Designing a minibinder against a folate pathway pyrophosphokinase

The target is 2-amino-4-hydroxy-6-hydroxymethyldihydropteridine pyrophosphokinase from Candidatus Pelagibacterales: MKKQDILENQVKQSYLAIGSNLGNKITNIHIALSELKKNKIKIKKVSSHYLSKSWPNPLMPSFINIVIEIETILTPLELLEICNNIELKLGRVRLKKNAPRTCDIDIIDYDKKILNINSDKLIIPHPEMTKRNFVLLPLFEINRSWKHPESKINIVNLINSLSIKDLRSIKQI

The starting binder has 76 residues: MDLKLFSVYDARVLVNPPEFDKALDLMTEEDFQEFKRLLSEKLAELNAEGVSEEDIREGMREAAKEYAEKIIERHQ

Predicted complex (target, then binder):
């Protein structure tokens, strides 16, 4: 086994979900991507943007979401800390006291591991991902062969388990 | 890539999204379940024929488009 092959095996593949429902949503997502790069996270794939809203309540704020594939040598907790710091920076820059978060960054999958760290502080795969159209569709765009590490269910079957309302409420933009 | 699996989202992408989205807005949950069965059956048929991946995609696109048109016509 060559040295290059060993180094590649130490690099971990992970998926992050990035969403925004406040302010200029696309700009917030692009800032989050820039901040990830500044923290030396290698972004391998970026999905299209997906616009989602709750039906029939048109007063609910719409979301824009992406999923990205990254490579990292960071541990899951180190990655979480970076994601949390970026979320705080984005919230503080645009909003004042008690500002809501303008950008959420979730770790969806880390190296296909099943993890529950520090008494539910970090749960991977993200426990709600299998029911979230705004995670499943962008993830499918960049990895149609993805399988849930615990259930072994492929993403095609996860998408096919969505209700028609879930499918109606989201569009690639 | 293994085309033994075909999602309802693949159908949306292959059939012009505005046209398919129109049908999607009109489908009942029963229509949606029938659509999923149709896609599964058509995929199995095309795989059994041993045709190319491109021919599978075209066959699936045509099946999905035909169903979408059926739904739209039913509501006119």
């Amino acid at each position: 086994m060559k040295k290059q092959d060993i180094l590649e095996n130490q690099v971990k593949q992970s998926y992050l979900a990035i969403g925004s429902n406040l302010g200029n949503k696309i700009t917030n997502i692009h800032i989050a991507l820039s901040e990830l790069k500044k923290n030396k996270i290698k972004i391998k794939k970026v999905s299209s943007h997906y616009l989602s809203k709750s039906w029939p309540n048109p007063l609910m704020p719409s979301f824009i979401n992406i999923v990205i594939e990254i490579e990292t040598i960071l541990t899951p907790l180190e990655l979480l800390e970076i994601c949390n710091n970026i979320e705080l920076k984005l919230g503080r820059v645009r909003l004042k006291k008690n500002a809501p978060r303008t950008c959420d960054i979730d770790i969806i999958d880390y190296d296909k591991k099943i993890l529950n760290i520090n008494s539910d502080k970090l749960i991977i795969p993200h426990p709600e991902m299998t029911k979230r159209n705004f995670v499943l569709l962008p993830l499918f765009e960049i990895n149609r062969s993805w399988k849930h590490p615990e259930s072994k269910i492929n993403i095609v079957n996860l998408i096919n388990s969505l209700s028609i309302k879930d499918l109606r409420s989201i569009k690639q933009i | 890539m293994d085309l033994k699996l075909f999602s309802v989202y693949d159908a949306r992408v292959l059939v012009n999204p505005p046209e398919f989205d129109k049908a999607l807005d009109l489908m009942t949950e029963e229509d949606f379940q029938e659509f999923k069965r149709l896609l599964s059956e058509k995929l199995a048929e095309l795989n059994a024929e041993g045709v190319s991946e491109e021919d599978i995609r075209e066959g699936m696109r045509e099946a999905a488009k035909e169903y979408a048109e059926k739904i739209i016509e039913r509501h006119q």

The site on the target combines the hydrophobic helical residues L137, F140, V156, I159, I164 and L167 with polar ones, including R144, N154, N160, R168 and Q172. Every structure here is a model, and every gain, loss or tie is calculated rather than measured. Each design is compared with the reference, the best binder so far.

Problem: What happens with L5->M in the binder's opening loop, P18->E in helix 2 and A68->M in helix 4?

Solution: The combination is predicted to be beneficial and becomes the reference. Like leucine, M5 rests against target N154 and V156, though the backbone hydrogen bond to R144 disappears. Positions 18 and 68 make no lasting target contact before or after. Elsewhere, binder R12 trades a hydrogen bond to the target's I170 backbone for one to Q172, and binder D25 gains a salt bridge to K171. No single mutation can be credited.

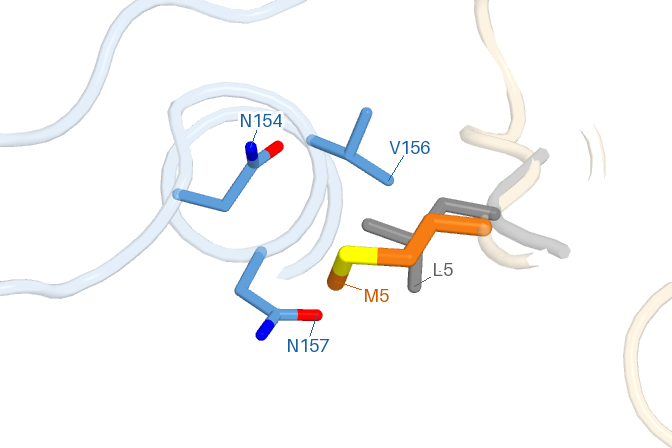
L5->M beside target N154, V156 and N157, with the old side chain gray, the new one orange and target residues blue. The close-ups each come from a single predicted structure, whose polar contacts are dashed; the description keeps to bonds found in a majority of the models.

Problem: How does the binder respond to S7->D in the loop and L24->G in helix 2?

Solution: The pair ranks far lower, and the model cannot place the binder reliably. S7 lies against target V156 in the reference, while L24 covers I164, L167 and R168. Putting a charge beside valine could be costly, as could replacing a large hydrophobic side chain with helix-weakening glycine.

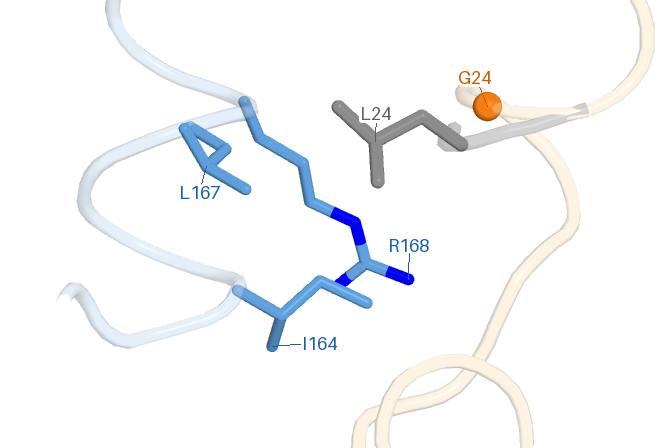
L24->G overlaid on the earlier pose, with target I164, L167 and R168.

Problem: What does the charge reversal K22->E do in helix 2?

Solution: It is predicted to be neutral, so the reference stays. Neither side chain holds a contact with the target, which probably explains the indifference.

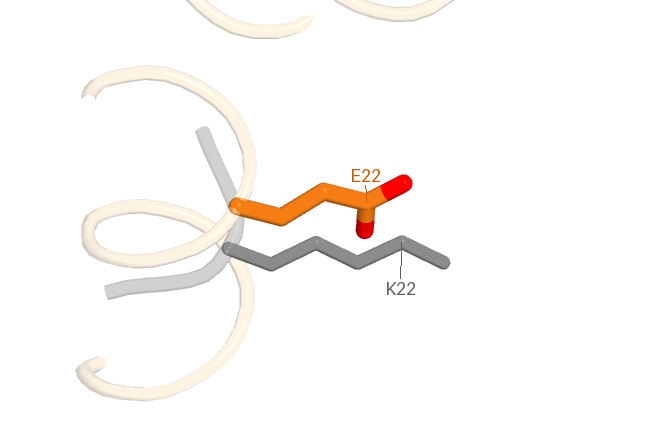
K22->E, with no target residue near enough to draw.

Problem: What about V8->S in helix 1 together with E29->F in helix 3?

Solution: The calculation strongly disfavors this design and finds no dependable pose. In the reference, the V8 backbone hydrogen-bonds to target N160, and E29 only grazes I164. Serine could make the same backbone bond, so these contacts do not explain the result.

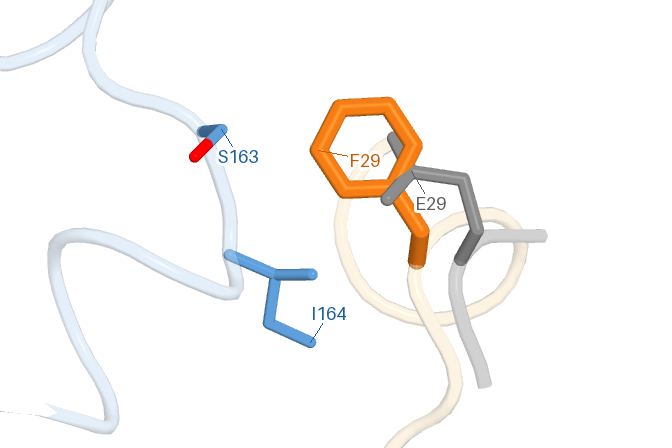
E29->F superimposed on the earlier pose, near target S163 and I164.

Problem: What is the effect of R12->P in helix 1?

Solution: It is predicted to be highly deleterious, leaving the binder's placement uncertain. Arginine lies against target Q172 and hydrogen-bonds to it. Proline has no hydrogen to donate and may also distort the helix.

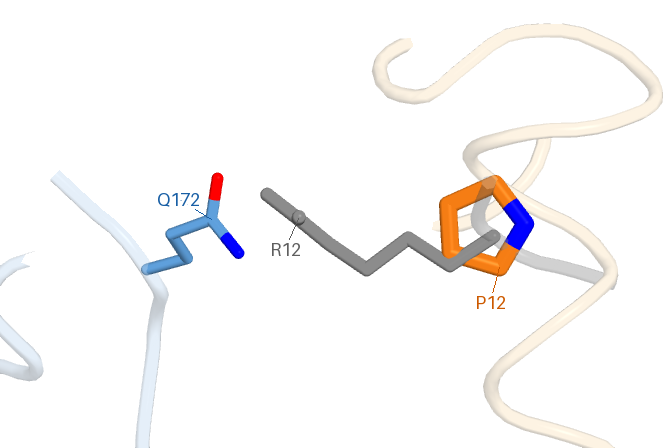
R12->P next to target Q172.

Problem: How do M5->A and E29->D, both shorter side chains, fare?

Solution: The design ranks about level, and the reference is kept. A5 loses target N154 but still meets V156, and its backbone bonds to R144. D29 skims I164 as glutamate does. Elsewhere, the salt bridge to target K171 passes from binder D25 to D21, while Y9 leaves F140 and R12 loses its bond to Q172. These gains and losses may cancel.

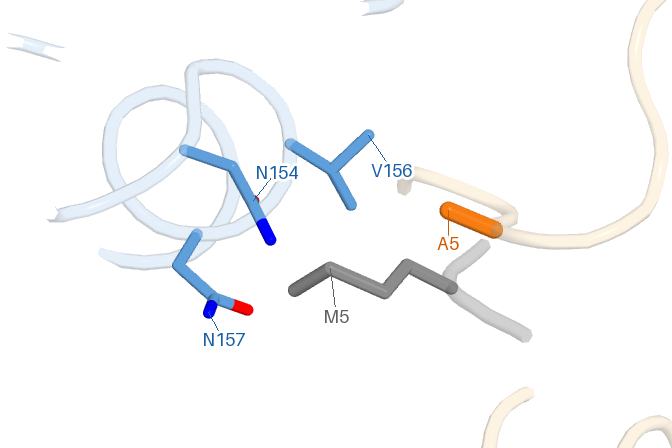
M5->A with target N154, V156 and N157.

Problem: What follows from R12->E?

Solution: This mutation ranks much lower. Glutamate keeps no stable target contact, giving up the interaction with Q172, and the bridge from binder D25 to target K171 also goes. Arginine's reach and hydrogen bond donors seem better suited here than a shorter acid.

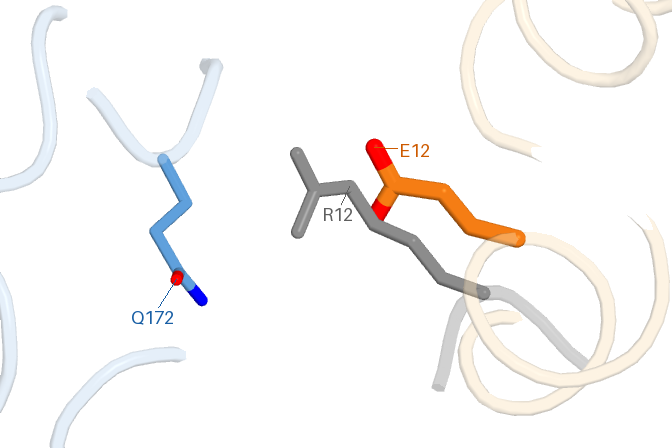
R12->E beside target Q172.

Problem: What happens when M5->F, L24->F and F32->Q in helix 3 arrive together?

Solution: The net effect is predicted to be neutral, and none is carried forward. The binder shifts. F5 adds target F140 and S145 to the methionine's partners, and its backbone bonds to R144. F24 retains only I164, while Q32 gives up the phenylalanine's packing on I164 and L167. Broader contact in the loop may offset the losses along helices 2 and 3.

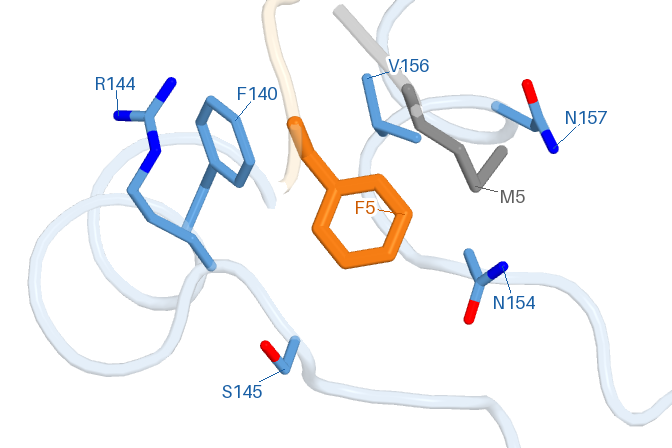
M5->F among target F140, R144, S145, N154, V156 and N157.

Problem: What does F6->D do in the opening loop?

Solution: It is heavily disfavored by the calculation. D6 forms a salt bridge with target R144 and touches V156, but the backbone bond to N160 is gone. Its binder neighbors suffer too: M5 leaves N154 and V156, and S7 leaves V156. The new charge pair appears to come at the expense of the loop's fit.

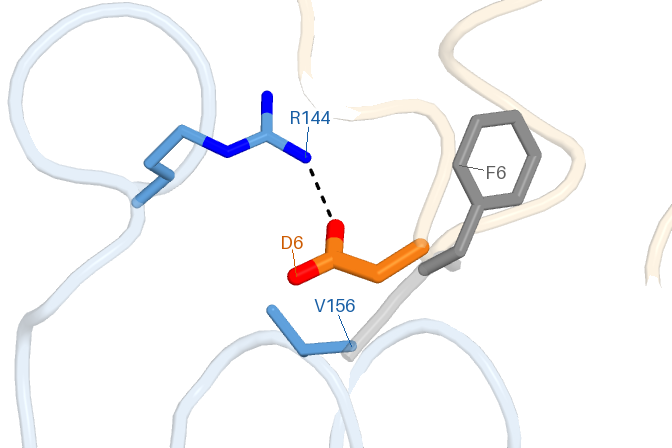
F6->D with target R144 and V156.

Problem: How does the loop take M1->Y and S7->M?

Solution: The pair ranks lower. Y1 leans on target R144 just as methionine does, while M7 moves from V156 to F140 and I159. Binder F6 and V8 both lose their backbone bonds to N160. The larger residue between them may displace the chain, though it is not tested alone.

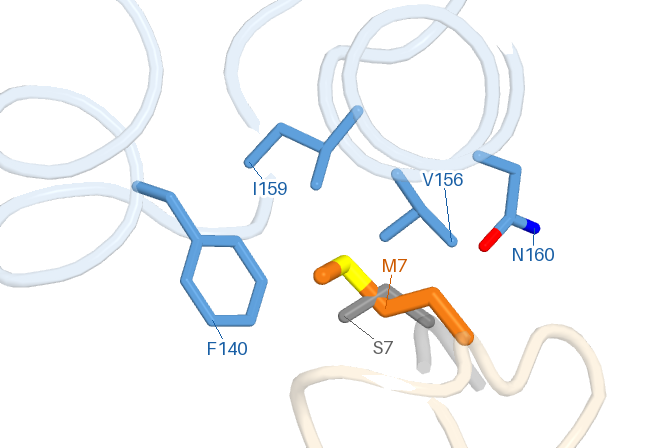
S7->M among target F140, V156, I159 and N160.

Problem: What is the result of R12->Y?

Solution: It is predicted to be deleterious, though less so than proline or glutamate. Tyrosine only brushes target Q172, and binder D25 again loses its bridge to K171. A rigid ring apparently cannot reproduce the flexible arginine's hydrogen bond.

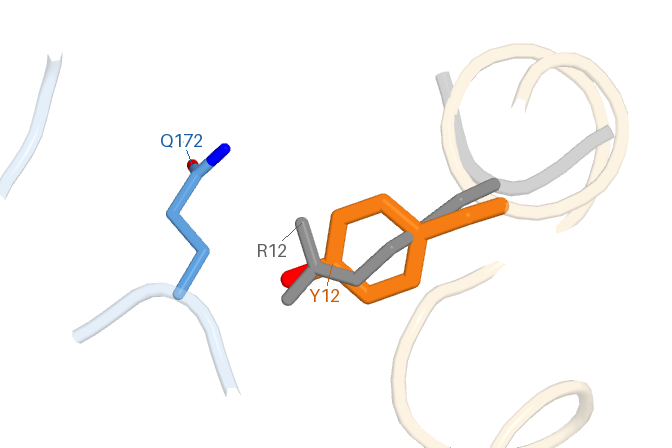
R12->Y near target Q172.

Problem: How does F6->I compare?

Solution: It is favored by the calculation and becomes the reference. The backbone bond to target N160 persists and no new contact appears, so the contacts leave the gain unexplained. One possibility is that branched isoleucine steadies the loop in a shape that aspartate disturbs.

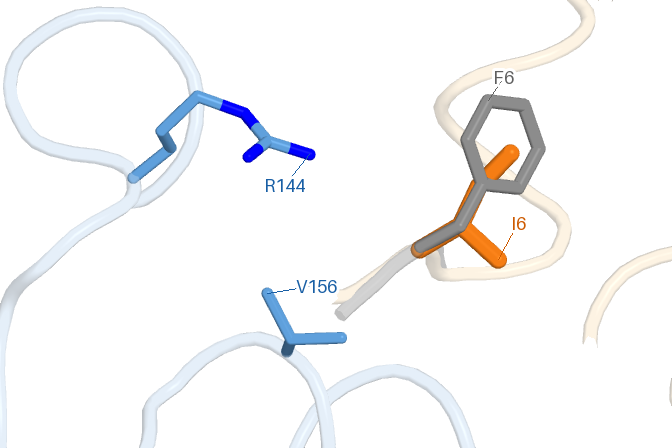
F6->I with target R144 and V156.

Problem: What do D10->W in helix 1 and D25->W in helix 2 bring?

Solution: The design ranks far lower and has no trustworthy pose. In the reference, D10 sits against target F140 and forms a salt bridge with R144, while the D25 backbone bonds to R168. Tryptophan cannot make that bridge, and its bulk could crowd either position.

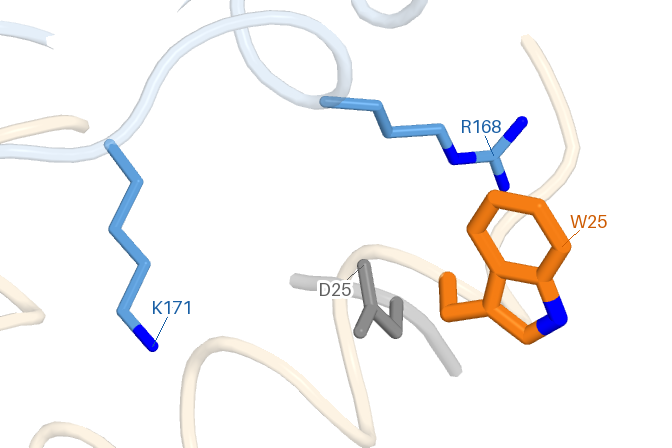
D25->W near target R168 and K171.

Problem: What about F20->Y and D25->N, both in helix 2?

Solution: Together they are predicted to be beneficial and give the new reference. Y20 lightly touches target L167, where phenylalanine has no persistent contact, and N25 keeps the backbone bond to R168. These small differences do not clearly account for the gain, but they suggest position 25 needs no negative charge.

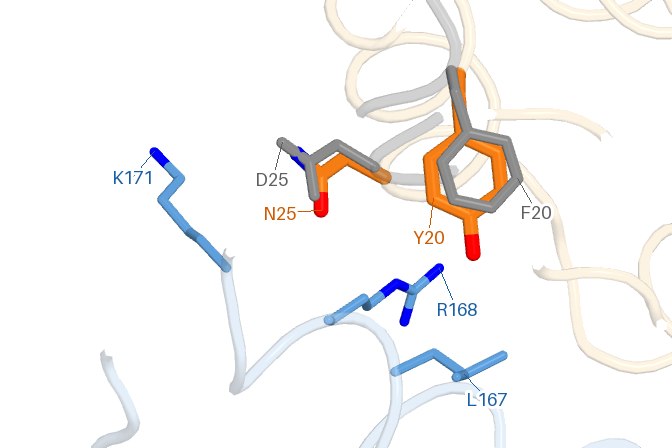
D25->N and F20->Y with target L167, R168 and K171.

Problem: What do S40->A in helix 3 and H75->N in helix 4 change?

Solution: The calculation has essentially no preference, and the reference stands. Neither position engages the target with its old or new side chain, consistent with a neutral result.

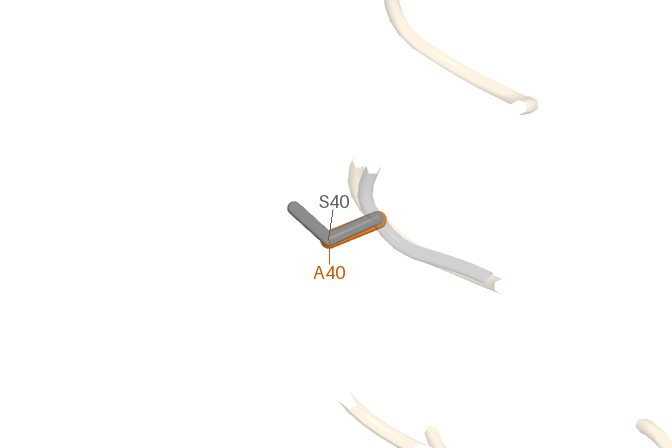
S40->A, with no target residue within drawing range.

The best design carries L5->M, F6->I, P18->E, F20->Y, D25->N and A68->M. It ranks far higher than the start, and its interface is predicted with confidence.

Its sequence is: MDLKMISVYDARVLVNPEEYDKALNLMTEEDFQEFKRLLSEKLAELNAEGVSEEDIREGMREAAKEYMEKIIERHQ

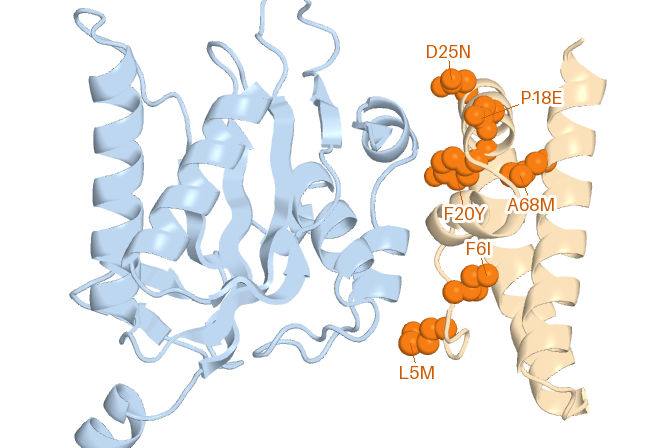
The final complex, with the target pale blue, the binder pale orange and side chains that differ from the start as orange spheres.

For this target, the predictions favor a binder loop that lies along V156, with backbone bonds from positions 6 and 8 to N160. Isoleucine is preferred at 6. Small S7 and hydrophobic V8 are worth keeping, although their replacements are only tested in pairs, while position 5 appears to accept nonpolar side chains of varied size. In helix 1, the favored arrangement has aromatic Y9 on target L137 and F140, acidic D10 paired with R144, and R12 reaching Q172. Binder L24 and F32 supply hydrophobic cover for target I164 and L167, backbone groups at 24, 25 and 27 hold R168, and K36 bonds to the N160 backbone.

The calculations argue against an acid at 6 and against proline, glutamate or tyrosine at 12. With less certainty about which mutation is responsible, they also disfavor charge or bulk at 7, glycine at 24, and tryptophan at 10 or 25. Above all, they favor preserving the loop's fit over adding a contact that disrupts it.